# Mutating an antibody Fv against a DUF370 protein

The starting design was an antibody Fv seated against the strands and loops of a DUF370 domain-containing protein from Bacillota.

Target sequence: MFLSIGNDMAVRDRSIIGIFDLDNTSTSKRTREFLNRAEREGEVIPCDDLPKSFILTAEYGFSRVHLTALNAATLEKRLK

Starting design: VH: QITLKESGPTLVKPTQTLTLTCTFSGFSVNTYGTLASWIRQPPGKALEWLASIWSDDQKYYNPSLKSRLTVTKDTSKNQVVLTMTNMDPVDTATYYCARTGNDGSNYWGQGTLVTVSS VL: DIQMTQSPSSLSTSVGDRVTITCRASQDINDYLAWYQQKPGKAPKLLIYDATTLASGVASRFSGSGSGTDFTFTISSLQPEDVATYFCQQYHLVPWTFGQGTKLEIK

Predicted complex (target, then binder):
Amino acid sequence: MFLSIGNDMAVRDRSIIGIFDLDNTSTSKRTREFLNRAEREGEVIPCDDLPKSFILTAEYGFSRVHLTALNAATLEKRLK
Amino acid sequence: QITLKESGPTLVKPTQTLTLTCTFSGFSVNTYGTLASWIRQPPGKALEWLASIWSDDQKYYNPSLKSRLTVTKDTSKNQVVLTMTNMDPVDTATYYCARTGNDGSNYWGQGTLVTVSS
Amino acid sequence: DIQMTQSPSSLSTSVGDRVTITCRASQDINDYLAWYQQKPGKAPKLLIYDATTLASGVASRFSGSGSGTDFTFTISSLQPEDVATYFCQQYHLVPWTFGQGTKLEIK
Repeated sequence: MFLSIGNDMAVRDRSIIGIFDLDNTSTSKRTREFLNRAEREGEVIPCDDLPKSFILTAEYGFSRVHLTALNAATLEKRLK
Repeated sequence: QITLKESGPTLVKPTQTLTLTCTFSGFSVNTYGTLASWIRQPPGKALEWLASIWSDDQKYYNPSLKSRLTVTKDTSKNQVVLTMTNMDPVDTATYYCARTGNDGSNYWGQGTLVTVSS
Repeated sequence: DIQMTQSPSSLSTSVGDRVTITCRASQDINDYLAWYQQKPGKAPKLLIYDATTLASGVASRFSGSGSGTDFTFTISSLQPEDVATYFCQQYHLVPWTFGQGTKLEIK
């Protein structure tokens, strides 16, 4: 139903397009370019702490990027 | 009881800027996962989505109208505000605000007719 | 933009009859489709969302079916209070788009 992403925030599991690790060097180039563009377009929802991953969602047709201090492995484990 | 109410002018001259306010009662505009939207209906025509704003302040606009629209949220007054510039007679419509929640709930205001004429 | 084509544009039928209205999307919208009822001078009221899910407090005579591009809205037994315009909305992609509506009358 919902995936908790910290700071009392949650996303619906069916709206999740992907979960992306920010600390993984193998994803740094394209991932950073995507995030920079999403931030310029106002699509990024910040978190209170240093982000370790982000979640891309489609919610009512709106593209949204959720930053989180949880790493991608933790989030994927919670998606049972 | 959750209600929404639109307020603003009912008559606007061409080229003027329209400002409409949606006031929420029984519910906070800041409740996590809240999506507020502005939608209009020209007389006898289909509804047209204008803009939406999330509780986290993310804003989205209909691409065909994006240069003319601004949506903002005033948490202290529990309001969502739409501004539409350069009004034209074709913009004559009933303007609705609506709220969608994470629980599938869907609430609409009663609407306000805005007539654009000289 | 996703075009929503609704049929028929108007329908006149008797109390107790089964009513069927269709909505076709110009591209696949999965099940991200809602059905609304709108009475003259009133705001739309949500009846069905996610193509088949009945909204809270809505009478069970209303139902929806379909996925992808072809969707059907049904009133199993028409009641006098069901006189209204009915329309669909897709929310798979922005901009959200709406059908032109079906005006439902009795007789």

All structures and binding effects here were computed rather than measured. Numbering is sequential along each chain and follows no antibody scheme.

At the centre of the site, target Y60 and F62 nestled among heavy L35, W54 and neighbouring residues, with light Y91 and W96 closing the other side. Heavy Y60 also lay against target F62 and hydrogen-bonded to the target S63 backbone. On the flanks, heavy D56 paired with target R64, and light D31 and D50 with target R14.

## 1. Heavy Y32F, light V94I

Following heavy Y32F and light V94I, the complex was predicted to be about equally stable. Phenylalanine still covered target M9 and A10 but lost the hydrogen bond to the A10 backbone, suggesting that bond was dispensable. Isoleucine met target F62 as valine had. The starting design remained the incumbent.

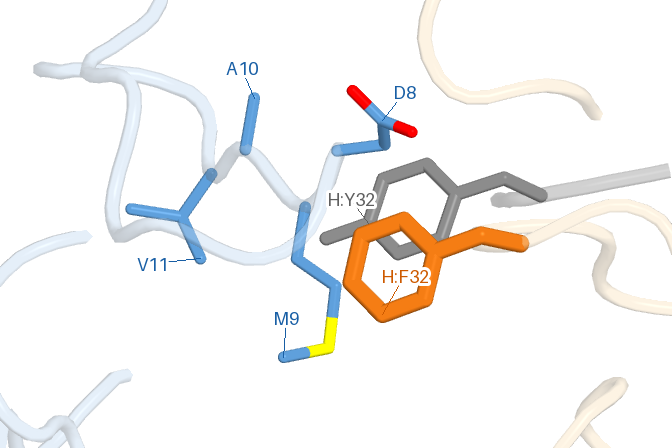
Heavy Y32F beside target D8 through V11, with the old side chain gray, the new one orange and target residues blue. Here and below, any dashes link polar atoms that lie close in one sampled model; only those that persist from model to model count as bonds in the text.

## 2. Heavy Y32R and Q58M, light Y91L

With heavy Y32R, heavy Q58M and light Y91L, affinity in silico fell far below the incumbent's. No reliable pose emerged. Methionine could not reproduce glutamine's hydrogen bonds to target R64 and the E43 and V44 backbone, one possible cost alongside the lost aromatic rings.

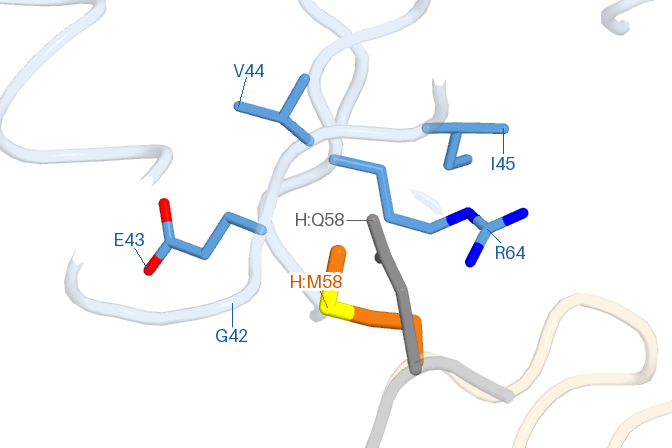
Heavy Q58M near target G42 through I45 and R64.

## 3. Heavy Y60F, light W96Y

Bearing heavy Y60F and light W96Y, the Fv was predicted to bind far less strongly, and its placement was uncertain. Both positions stayed aromatic, but the hydroxyl that bonded to the target S63 backbone was gone, as was the indole that bonded to the target Y60 backbone. Aromatic character alone seemed insufficient.

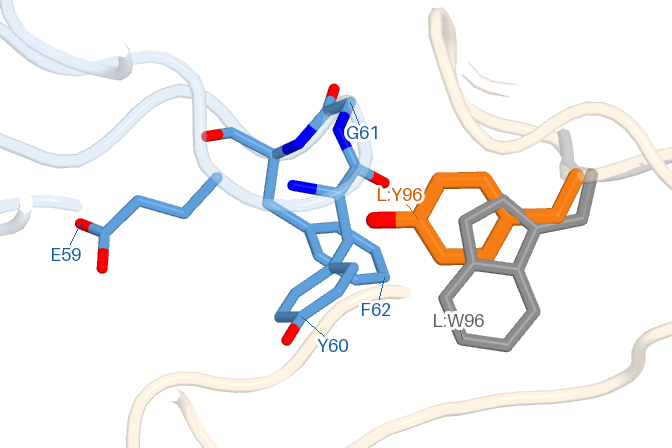
Light W96Y beside target E59 through F62.

## 4. Heavy N102L, light Y91T and V94M

The design with heavy N102L, light Y91T and light V94M performed far worse than the incumbent in the calculations. The original residues had rested on target F2, Y60 and F62, respectively. Removing the light Y91 ring may have loosened the centre, though there was no trustworthy pose to check.

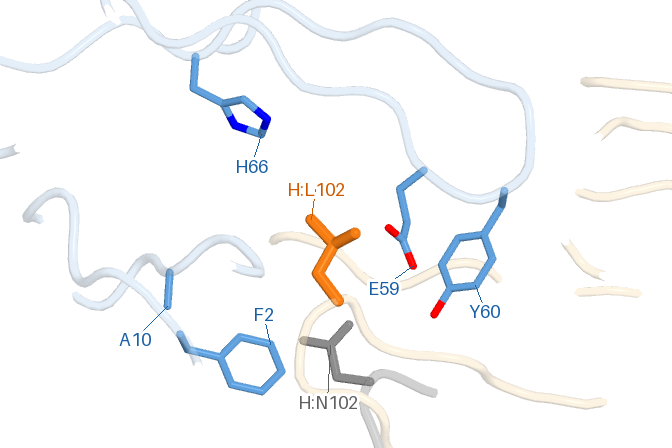
Heavy N102L among target F2, A10, E59, Y60 and H66.

## 5. Heavy Y60I, light D50P and Y91V

The combination of heavy Y60I, light D50P and light Y91V was compared with the incumbent, and its predicted binding was judged far worse. Its position was unresolved. It gave up rings against target F62 and Y60 and a charge facing target R14, while proline may have strained CDR-L2.

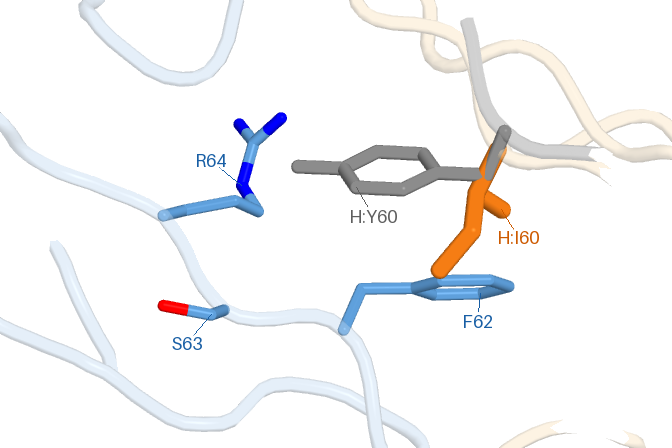
Heavy Y60I beside target F62, S63 and R64.

## 6. Heavy Y32G and W54D

After heavy Y32G and W54D, the modelled complex was much less stable, with no dependable geometry. Tryptophan had spanned target E59, Y60, F62 and R64. Aspartate would cover little of that surface and might repel E59, while glycine offered target M9 and A10 no side chain.

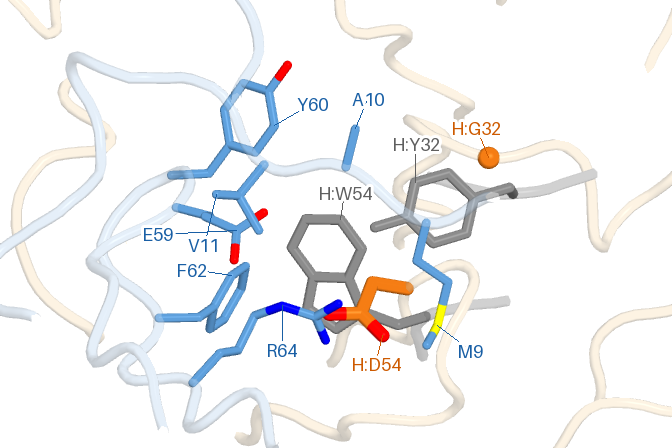
Heavy W54D and Y32G near target M9, A10, E59, Y60, F62 and R64.

## 7. Heavy D56N and Y60V

In silico, heavy D56N with Y60V sharply reduced affinity relative to the incumbent. The pose was uncertain, but asparagine could not keep the salt bridge to target R64, nor valine the side-chain hydrogen bond to target S63. Either loss could have mattered.

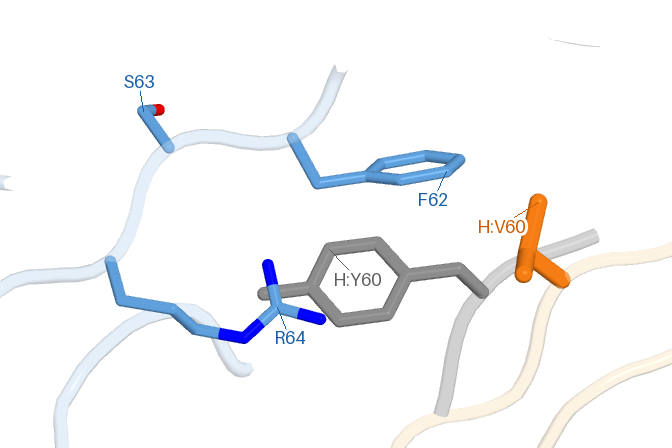
Heavy Y60V beside target F62, S63 and R64.

## 8. Heavy Y60L, light D50Q

Carrying heavy Y60L and light D50Q, the Fv was expected to bind much more weakly and could not be placed reliably. Leucine lacked the ring and hydroxyl used at target F62 and S63, and neutral glutamine presumably attracted target R14 less than aspartate had.

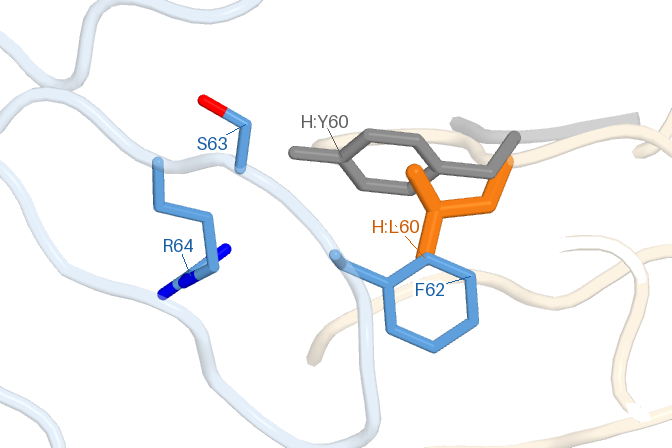
Heavy Y60L near target F62, S63 and R64.

## 9. Heavy Y60T, light Y91F

Against the target, heavy Y60T with light Y91F was predicted to perform far worse than the incumbent. No convincing pose resulted. Phenylalanine could in principle preserve the packing on target Y60 and the backbone bond to target G61, making threonine the likelier, though unproven, cause.

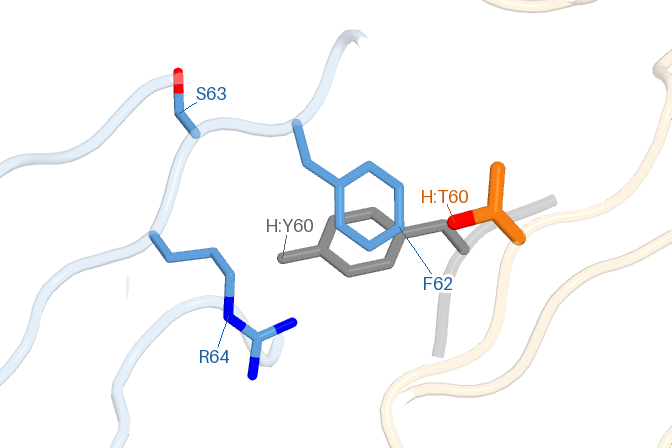
Heavy Y60T alongside target F62, S63 and R64.

## 10. Heavy Y32P, light V94A

When heavy Y32P with light V94A was set against the incumbent, its computed binding was judged better. Proline lay against target D8 and M9 instead of M9 and A10, and heavy N102 took over hydrogen bonding to the target A10 backbone. Alanine retained contact with target F62 and gained a backbone-to-backbone hydrogen bond with target G61, perhaps because its small size allowed a closer approach. Both mutations were carried forward, their separate contributions unknown.

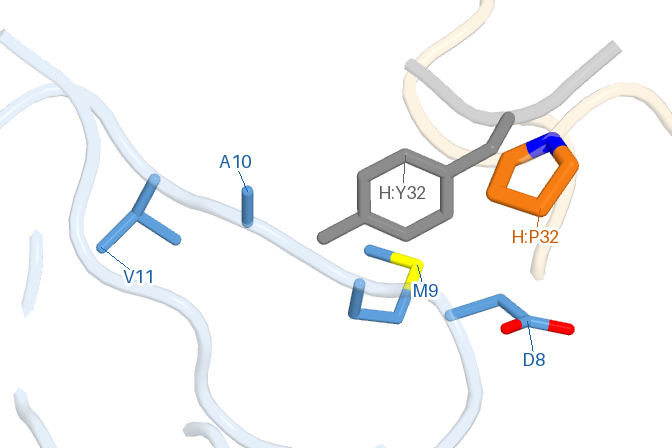
Heavy Y32P beside target D8 through V11.

## 11. Heavy T100A, light Y32F

Following heavy T100A and light Y32F, predicted stability was essentially unchanged. Alanine still touched target Y60 and phenylalanine still lay against target R14, so neither hydroxyl appeared essential. The incumbent stayed.

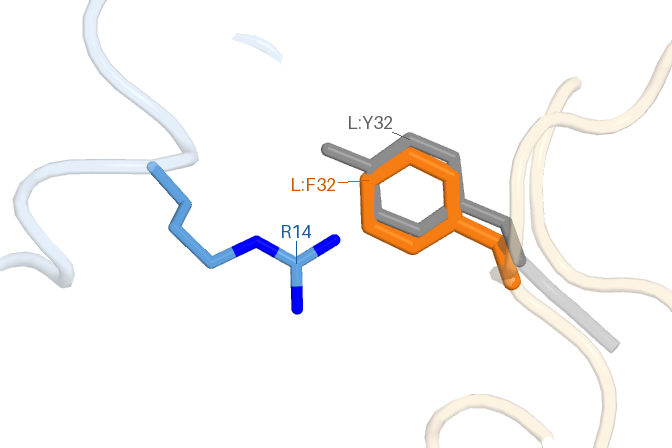
Light Y32F beside target R14.

## 12. Heavy Q58S, light H92F

With heavy Q58S and light H92F, affinity in silico improved over the incumbent. Serine kept a hydrogen bond to target R64 but surrendered packing on E43 and I45 and bonds to the G42 and E43 backbone. Heavy N102 also lost its bond to target A10, and light F92, like the histidine, only grazed target G61. These contacts did not explain the gain. This design became the incumbent.

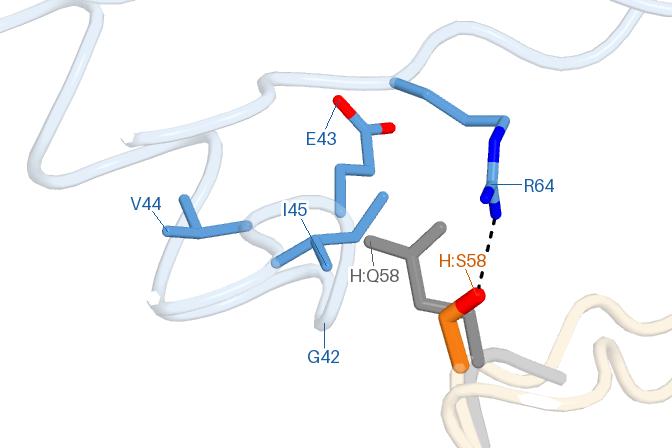
Heavy Q58S near target G42 through I45 and R64.

## 13. Heavy Y60W, light D31E

Bearing heavy Y60W and light D31E, the Fv was predicted to bind far less strongly. Tryptophan touched target E43 and F62 but lost the S63 backbone bond, and heavy W54 came off target F62. Glutamate failed to keep the salt bridge to target R14, which light Y32 also released. Larger side chains may have fitted poorly despite their similar chemistry.

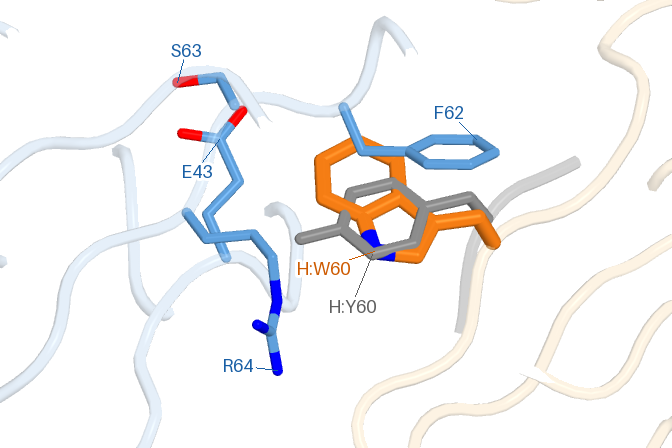
Heavy Y60W among target E43, F62, S63 and R64.

## 14. Heavy D56E and S58Q, light T53S

The design with heavy D56E, heavy S58Q and light T53S outperformed the incumbent in the calculations. The longer glutamate kept the target R64 salt bridge and I45 contact while also reaching M9. The restored glutamine lay across target G42, E43, I45 and R64, hydrogen-bonding to R64 and the V44 backbone. Light residue 53 made no persistent contact before or after. Broader coverage plausibly outweighed heavy W54 losing touch with target F62, and all three mutations were kept.

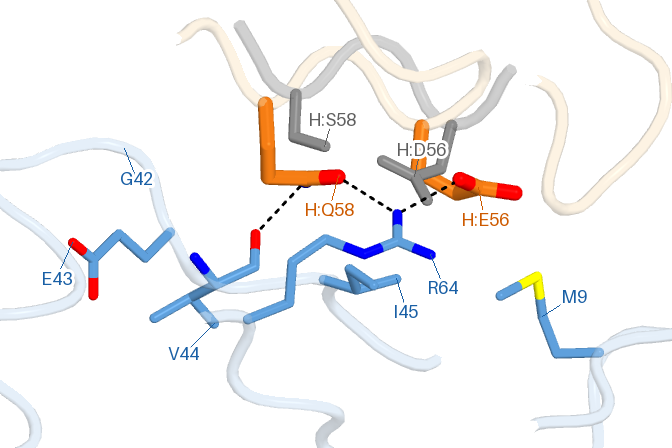
Heavy S58Q and D56E near target M9, G42 through I45 and R64.

## 15. Heavy Y60V and N102D

Heavy Y60V with N102D was compared with the incumbent, and its predicted binding was judged worse. Valine held target F62 but lost the E43 contact and S63 backbone bond. Heavy D102 stayed on target F2 and added a hydrogen bond from its backbone to target R12, apparently too little compensation.

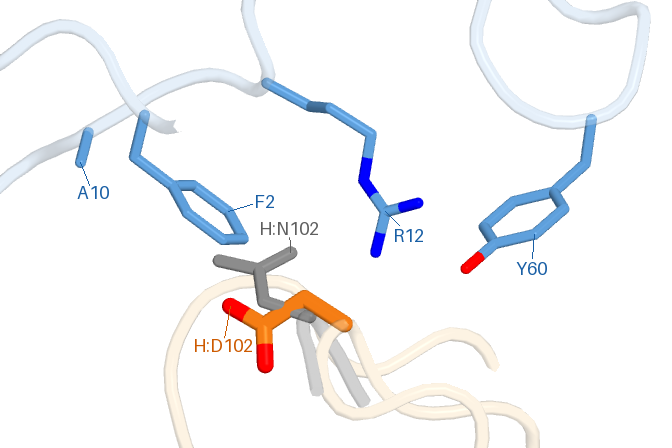
Heavy N102D among target F2, A10, R12 and Y60.

## 16. Heavy N102L, light W96V

After heavy N102L and light W96V, the modelled complex was less stable. Leucine preserved the contact with target F2. Valine merely brushed target Y60 and F62 and lost tryptophan's hydrogen bond to the target Y60 backbone, making it the more plausible source of the decline.

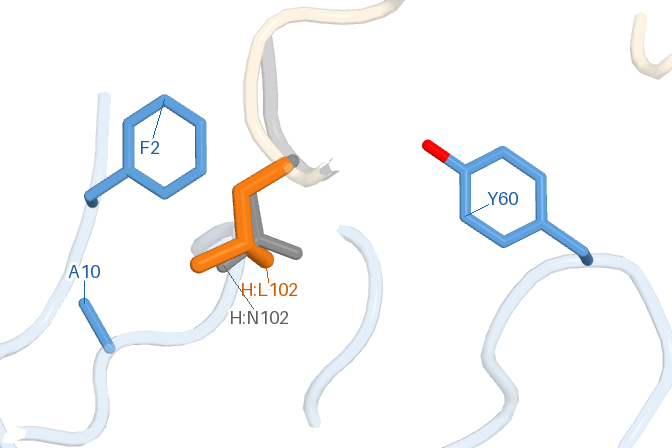
Heavy N102L beside target F2, A10 and Y60.

## What this target wants from a binder

Design 14 was the best overall, with a confidently modelled interface and predicted binding far better than the start's. It carried heavy Y32P and D56E and light T53S, H92F and V94A, with heavy Q58 restored.

Final design: VH: QITLKESGPTLVKPTQTLTLTCTFSGFSVNTPGTLASWIRQPPGKALEWLASIWSEDQKYYNPSLKSRLTVTKDTSKNQVVLTMTNMDPVDTATYYCARTGNDGSNYWGQGTLVTVSS VL: DIQMTQSPSSLSTSVGDRVTITCRASQDINDYLAWYQQKPGKAPKLLIYDATSLASGVASRFSGSGSGTDFTFTISSLQPEDVATYFCQQYFLAPWTFGQGTKLEIK

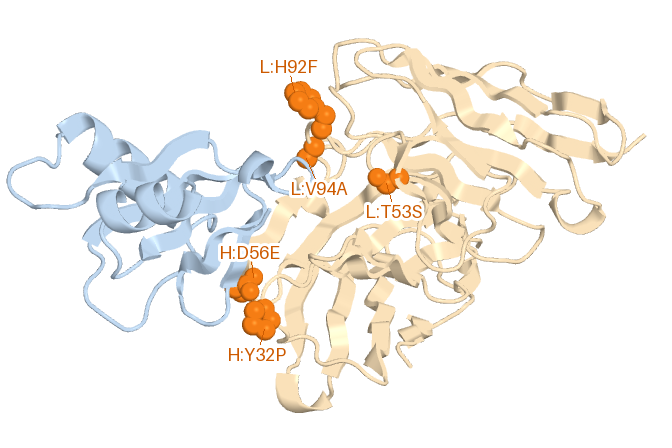
The final complex, with the target pale blue, the binder pale orange and side chains differing from the start as orange spheres.

The predictions favored an aromatic enclosure for target Y60 through S63, with hydrogen bonds to its backbone: tyrosine at heavy 60 and light 91, and tryptophan at heavy 54 and light 96. Heavy L35, W49, S52 and G101 also lined this site but were never varied. Around it they favored acids facing arginines, with heavy E56 at target R64, light D31 at target R14 and light D50, in the final model, at target R12.

Small alanine suited light 94 when paired with heavy P32, and heavy 58 accommodated glutamine or serine, both able to bond to target R64. The predictions argued against neutralizing the flanking acids, lengthening light D31 or replacing the central aromatics, even with other rings, although each of those mutations was tested only in combination.